Substitutions in a minibinder against a DSBA-like thioredoxin domain

The target was the DSBA-like thioredoxin domain-containing protein of Auxenochlorella protothecoides, or possibly one domain of it: MLRSATEIVWPASSRQEKFAAKVHRVLGNVLMHDAVLRQSLVERYGFAVEEARSIDNLKAFLLWDSYSGHEREAAKELARRKGRLRSAVAGGLGVRNAPLLVFRKSGMSSEEARLESVLEGLAIEDLPSQRGF

The starting design was a helical minibinder of 70 residues: SVEEQVEEGRRLLFRLVPRATPSNYSRVYQLQVDFPRANRLAREGEPESVAEARRILARLKAEVERLLAQ

The site combined a helical patch around target M32, strands bearing A48, V49 and the acidic E50 and D65, and a loop carrying Y67 and S68. The binder faced it with its first two helices. All structures and binding effects described here were computed, and none is an experimental finding. Each design was compared with its parent, the best design up to that point.

The first design carried R37G, in the binder's second helix, where the arginine only grazed target E50. Scoring suggested much poorer predicted binding, and the variant could not be placed reliably on the target. So faint a contact hardly explains this; glycine may have loosened the helix.

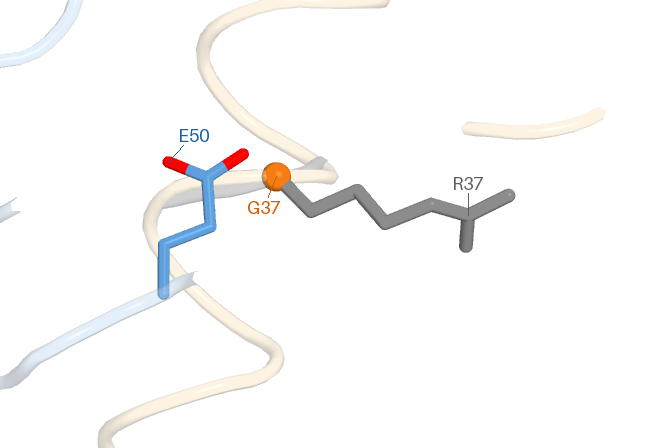
R37G overlaid on the parent's pose near target E50, with the old side chain gray, the new residue orange and the target blue. In every panel, a dashed line is a polar contact in that particular model; the description keeps to bonds found in a majority of the models.

The next design combined L13R, F14I and Q32I. All three original residues lay against target Y67, with F14 also touching target S68 and Q32 hydrogen bonding to the tyrosine. The modelled interface was far less stable, with no dependable pose. The surroundings of Y67 were probably disrupted, although no single substitution could be blamed.

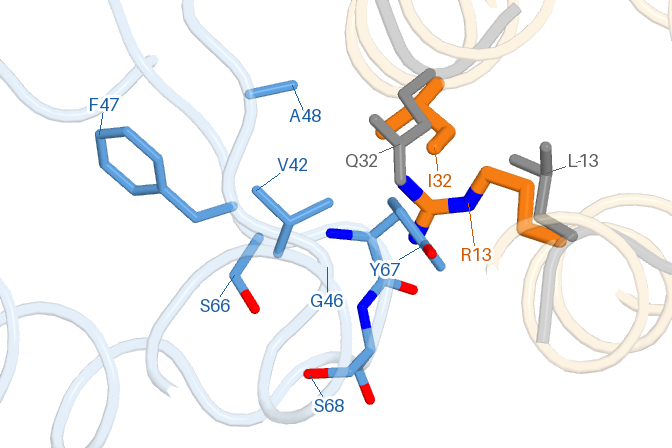
Q32I and L13R overlaid on the parent's pose, with target G46, A48, Y67 and S68.

P36K replaced a second-helix proline that rested on target D65. When it was introduced, predicted binding weakened sharply and the binder's placement became uncertain. Lysine might seem a natural partner for aspartate, but it may have been too long for this position.

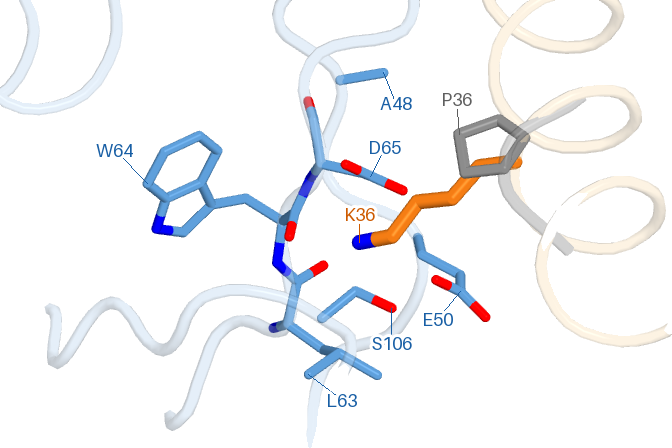
P36K overlaid on the parent's pose, near target A48, E50 and D65.

R10I removed a first-helix arginine that hydrogen bonded to the backbone of target Y67. The calculations suggested much poorer binding and gave no clear pose. Isoleucine is shorter and has no side-chain donor, so it presumably could not engage the loop in the same way.

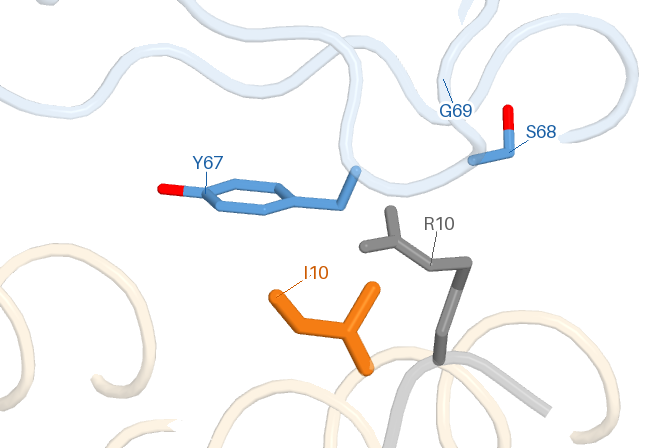
R10I beside target Y67, S68 and G69.

V28P altered a valine in the second helix that touched target M32. The interface was predicted to be far less stable, and its geometry was unresolved. Proline lacks the amide hydrogen used in helical bonding, and here it may have distorted the segment facing the target.

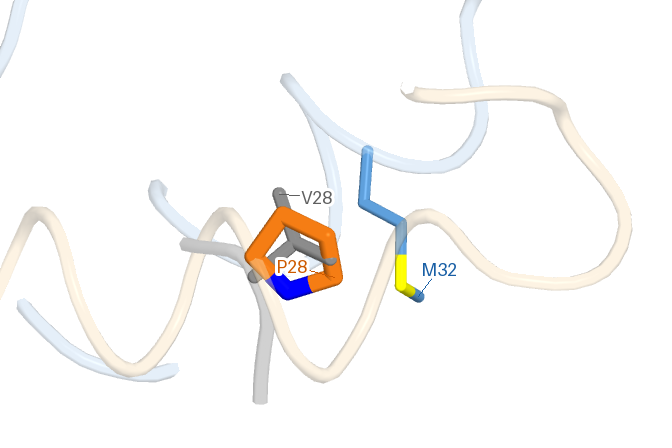
V28P beside target M32.

L13K exchanged the first-helix leucine lying on target Y67. With lysine in its place, predicted binding was greatly weakened and no reliable arrangement emerged. A charged side chain was probably a poor replacement for a compact nonpolar one against the ring.

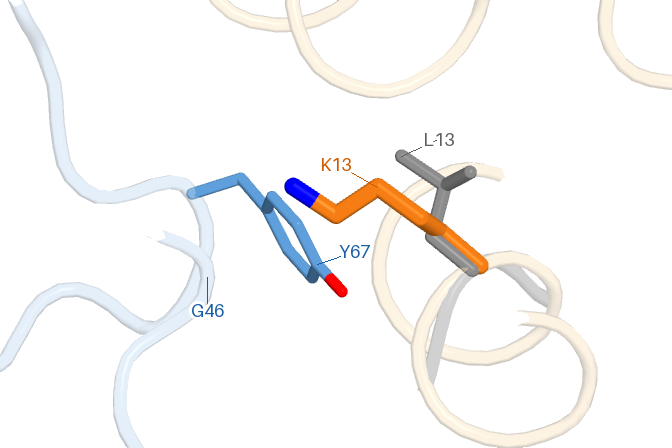
L13K overlaid on the parent's pose, with target G46 and Y67.

R40E reversed the charge of a second-helix residue that formed a salt bridge with target E50. Scoring pointed to a large loss of predicted binding, without a trustworthy pose. The likely cause was the conversion of an attraction into a repulsion beside the acidic strands.

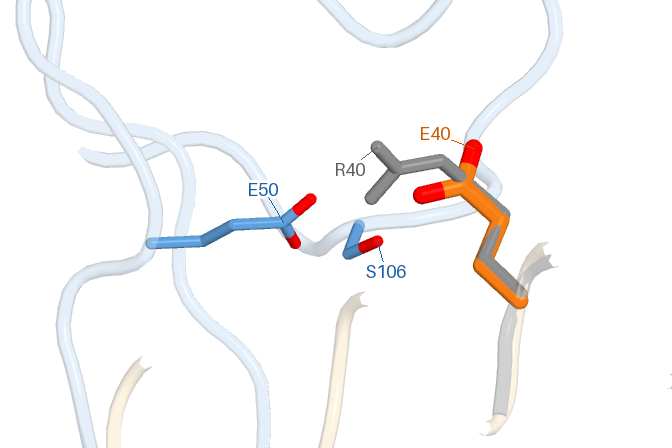
R40E overlaid on the parent's pose, with target E50 and S106.

L13I, F35W and E44Q were made together. L13 and F35 both contacted target Y67, while E44 formed a salt bridge with target R131. The computed interface was less stable, and the binder's position was ill defined. Altered shapes around the tyrosine or the lost charge pair could each have contributed.

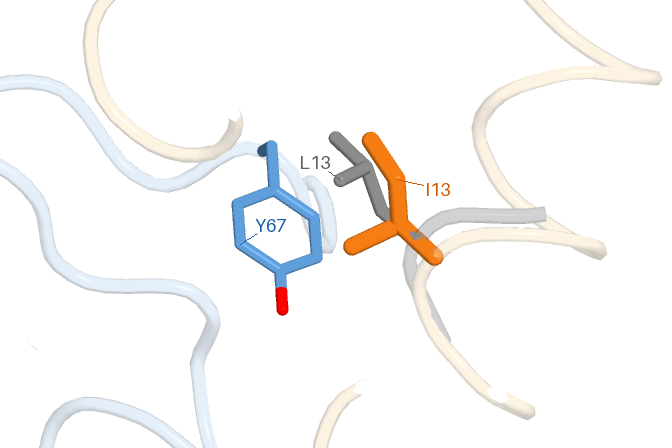
L13I overlaid on the parent's pose beside target Y67.

V17K changed a first-helix valine that sat against target E43. Its introduction weakened predicted binding and left the pose in doubt. Although lysine could in principle pair with glutamate, the position may have favored close nonpolar contact instead.

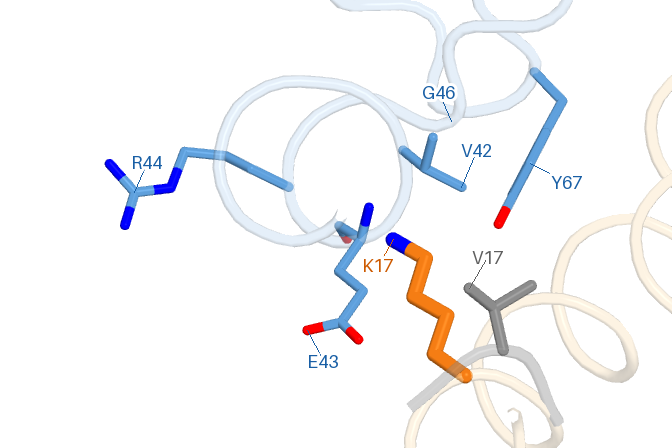
V17K overlaid on the parent's pose, near target V42, E43 and R44.

Another design joined R10F, P36Y and R40N, at residues that had contacted the backbone of target Y67, target D65 and target E50, respectively. The model suggested much poorer binding and did not settle on a placement. A hydrogen bond donor and a salt bridge partner were removed as two bulky rings were added, and their effects could not be separated.

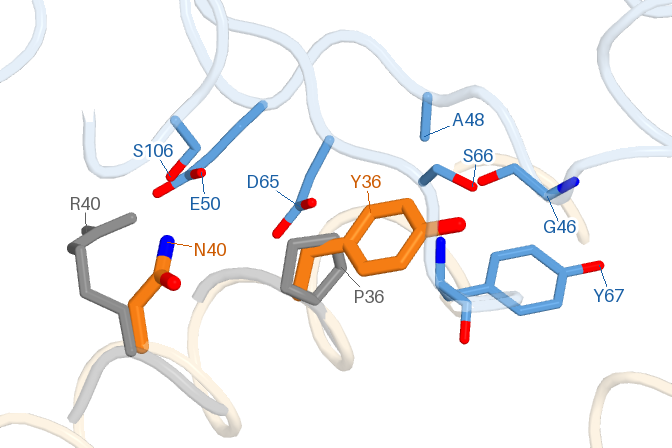
P36Y and R40N overlaid on the parent's pose, with target E50, D65, Y67 and S106.

L13M offered a more flexible nonpolar residue in place of the leucine on target Y67. The interface was predicted to be less stable, with no firm pose. Since even methionine fell short, the shape of leucine may have mattered to this parent as well as its hydrophobicity.

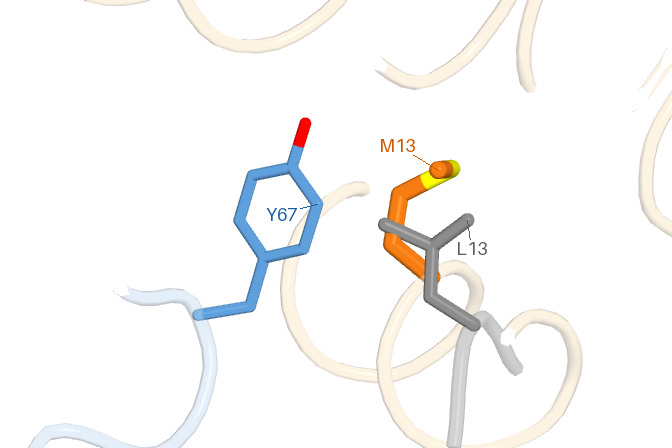
L13M beside target Y67.

P22Q, V28I and Y29F formed the next design. P22, in a binder loop, had no lasting target contact, and V28 touched target M32. Y29 nestled among target G28, L31, M32 and A48 and hydrogen bonded to the backbone of target V49. With all three introduced, predicted binding weakened and the pose was uncertain. Loss of the tyrosine hydroxyl was one possible cause, but this design did not isolate it.

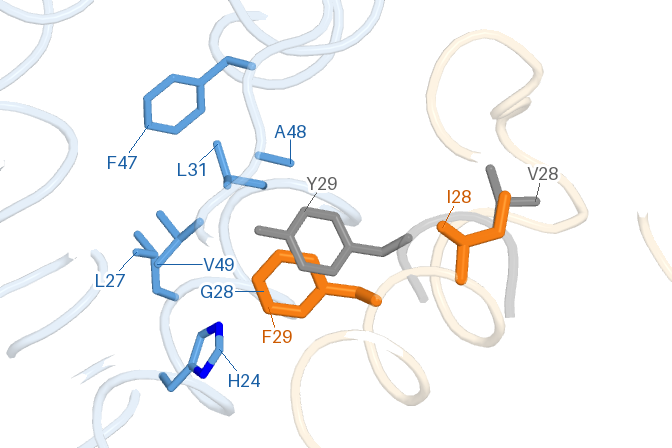
Y29F and V28I, with target G28, L31, A48 and V49.

P36N put asparagine in place of the proline resting on target D65. Scoring suggested better predicted binding, and this design became the parent. N36 kept the contact and hydrogen bonded to the backbone of target A48 and D65. Binder R43 also gained a salt bridge with D65, although it approached the like-charged target K105. A short amide apparently fitted where lysine had not, and removing proline may also have helped the helix.

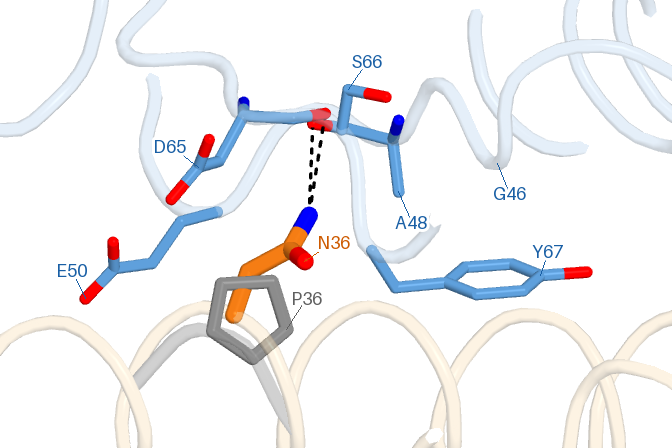
P36N among target G46, A48, D65 and Y67.

Q32L followed, at a glutamine that in the new parent lay against target Y67 without its earlier hydrogen bond. The modelled interface was more stable, and the substitution was retained. L32 contacted target G46 as well as Y67, while binder V17 gained contact with target V42 and binder F14 lost target S68. Leucine probably suited this largely nonpolar recess better than an unpaired amide. Isoleucine had been tried here only alongside other substitutions, so it offered no direct comparison.

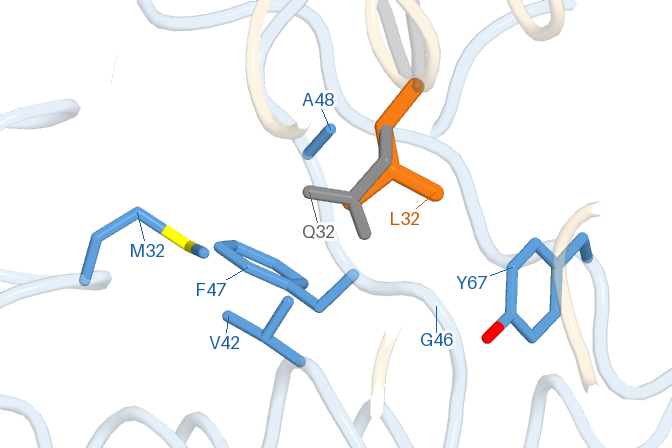
Q32L with target V42, G46, A48 and Y67.

V17I, F35Y and E44R were then combined. V17 touched target V42, E43 and Y67, F35 touched Y67, and binder E44 no longer had a persistent partner. When the three were introduced, predicted binding improved, and all were carried forward. I17 contacted V42 and E43, Y35 stayed on Y67, and binder R44 made no lasting contact. Binder P18, V28 and L32 gained contacts with target E43, M32 and A48, respectively, whereas binder L13 and F14 left Y67 and N36 lost its bond to A48. The binder seemed to have settled slightly differently, but no one substitution could be credited.

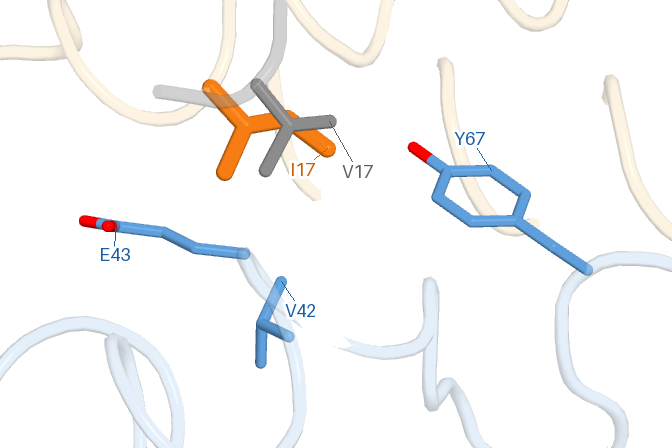
V17I beside target V42, E43 and Y67.

Y29F was next made alone. The tyrosine still sat among target G28, L31, M32 and A48 and bonded to the backbone of target V49. The calculations suggested much poorer binding, and no reliable pose remained. Because phenylalanine lacks only the hydroxyl, the hydrogen bond to the strand was probably an anchor for the interface.

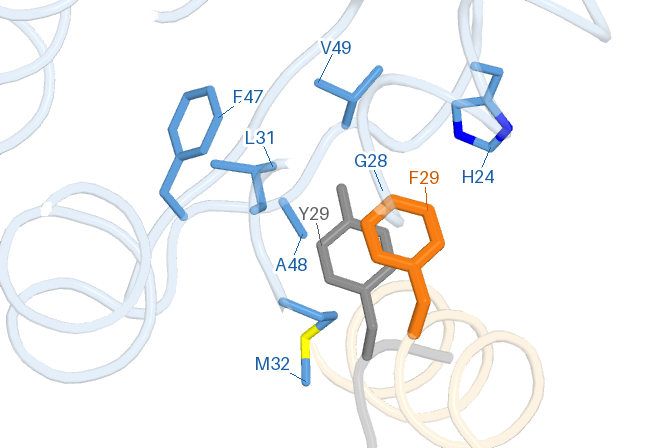
Y29F among target G28, L31, M32, A48 and V49.

R10I was repeated in the current parent, where the arginine now lay against target Y67. The predicted interface was far less stable. I10 still touched Y67, and binder P18 lost contact with target E43. These small changes did not account for so large an effect, though both tests suggested a need for arginine's reach or charge.

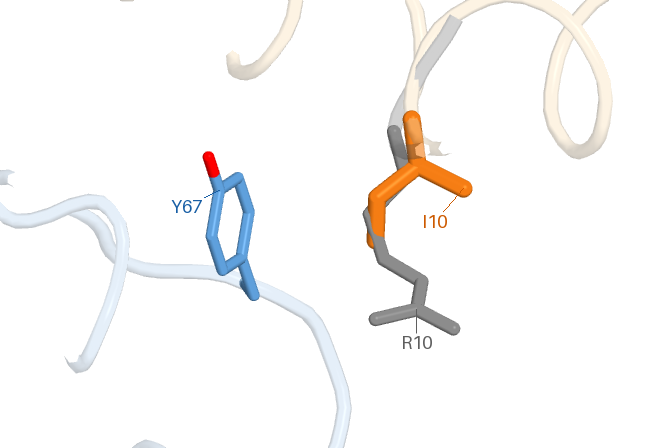
R10I beside target Y67.

L32T replaced the leucine spanning target G46, A48 and Y67. On its introduction, predicted binding weakened. T32 kept G46 and A48 but lost Y67, suggesting that threonine was too short to bridge the recess.

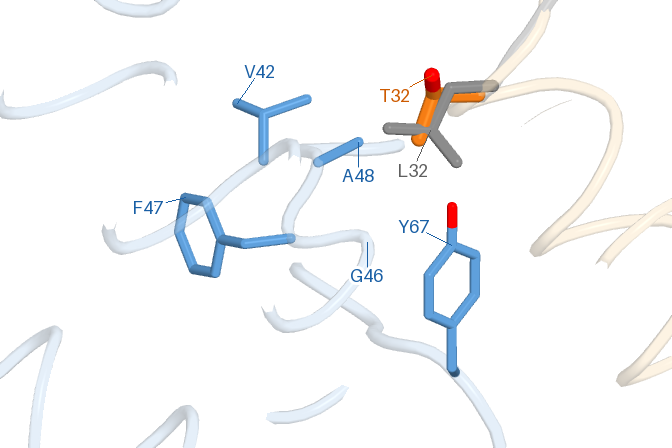
L32T with target G46, A48 and Y67.

R59A truncated an arginine in the binder's third helix that had no regular contact with the target. Scoring suggested essentially unchanged predicted binding, and the parent was kept. Alanine made no contact either, consistent with a position outside the interface.

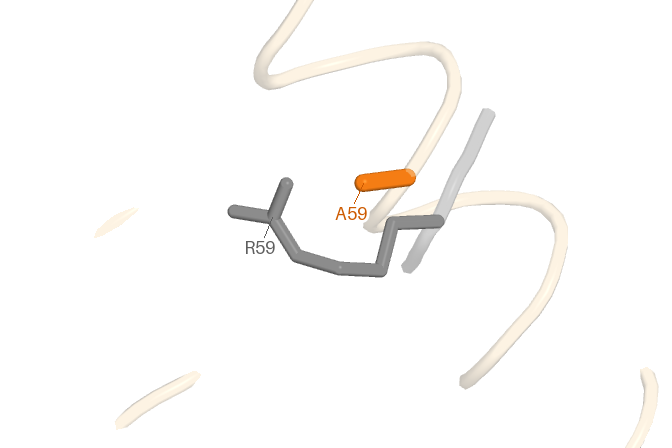
R59A, with no target residue near enough to be drawn.

The best design therefore carried V17I, Q32L, F35Y, P36N and E44R. It was predicted to bind far better than the starting design, with a confidently modelled interface: SVEEQVEEGRRLLFRLIPRATPSNYSRVYQLLVDYNRANRLARRGEPESVAEARRILARLKAEVERLLAQ

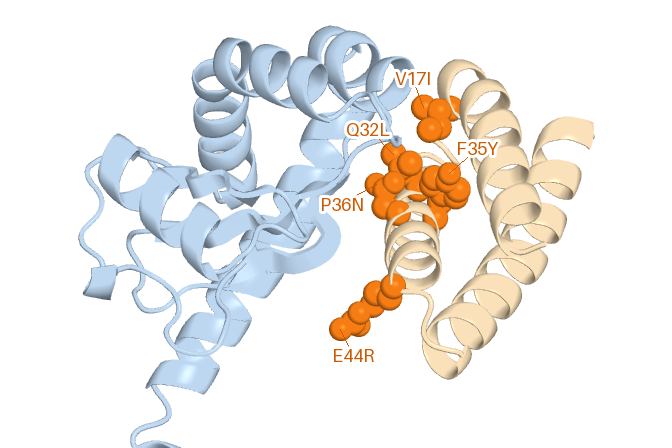
The final complex, with the target pale blue, the binder pale orange and the side chains that differ from the start as orange spheres.

Taken together, the predictions favored an interface carried mainly by the binder's second helix. Position 29 called for tyrosine, with its ring against the patch around target M32 and its hydroxyl available to the backbone of target V49. Binder Y25 and V28 covered M32 alongside it, and Y25 hydrogen bonded to target R38. Position 32 favored leucine, nonpolar and long enough to span target G46, A48 and Y67. Binder R10 and Y35 also lay on Y67, and I17 met target V42 and E43, although I17 and Y35 were tested only within a combination.

Toward the acidic strands, the predictions favored a short amide at position 36 and a positive charge at position 40. In the final model, N36 touched target D65 and bonded to the backbone of target G46, while R40 paired with target E50 and D65 and bonded to target S106. Binder N39 and R43 added hydrogen bonds to target S68.

The predictions argued against glycine at binder position 37, proline at 28, lysine at 13, 17 or 36, an acid at 40, isoleucine at 10, threonine at 32 and loss of the hydroxyl at 29. Leucine remained the safest choice at 13, while position 59, away from the target, tolerated alanine.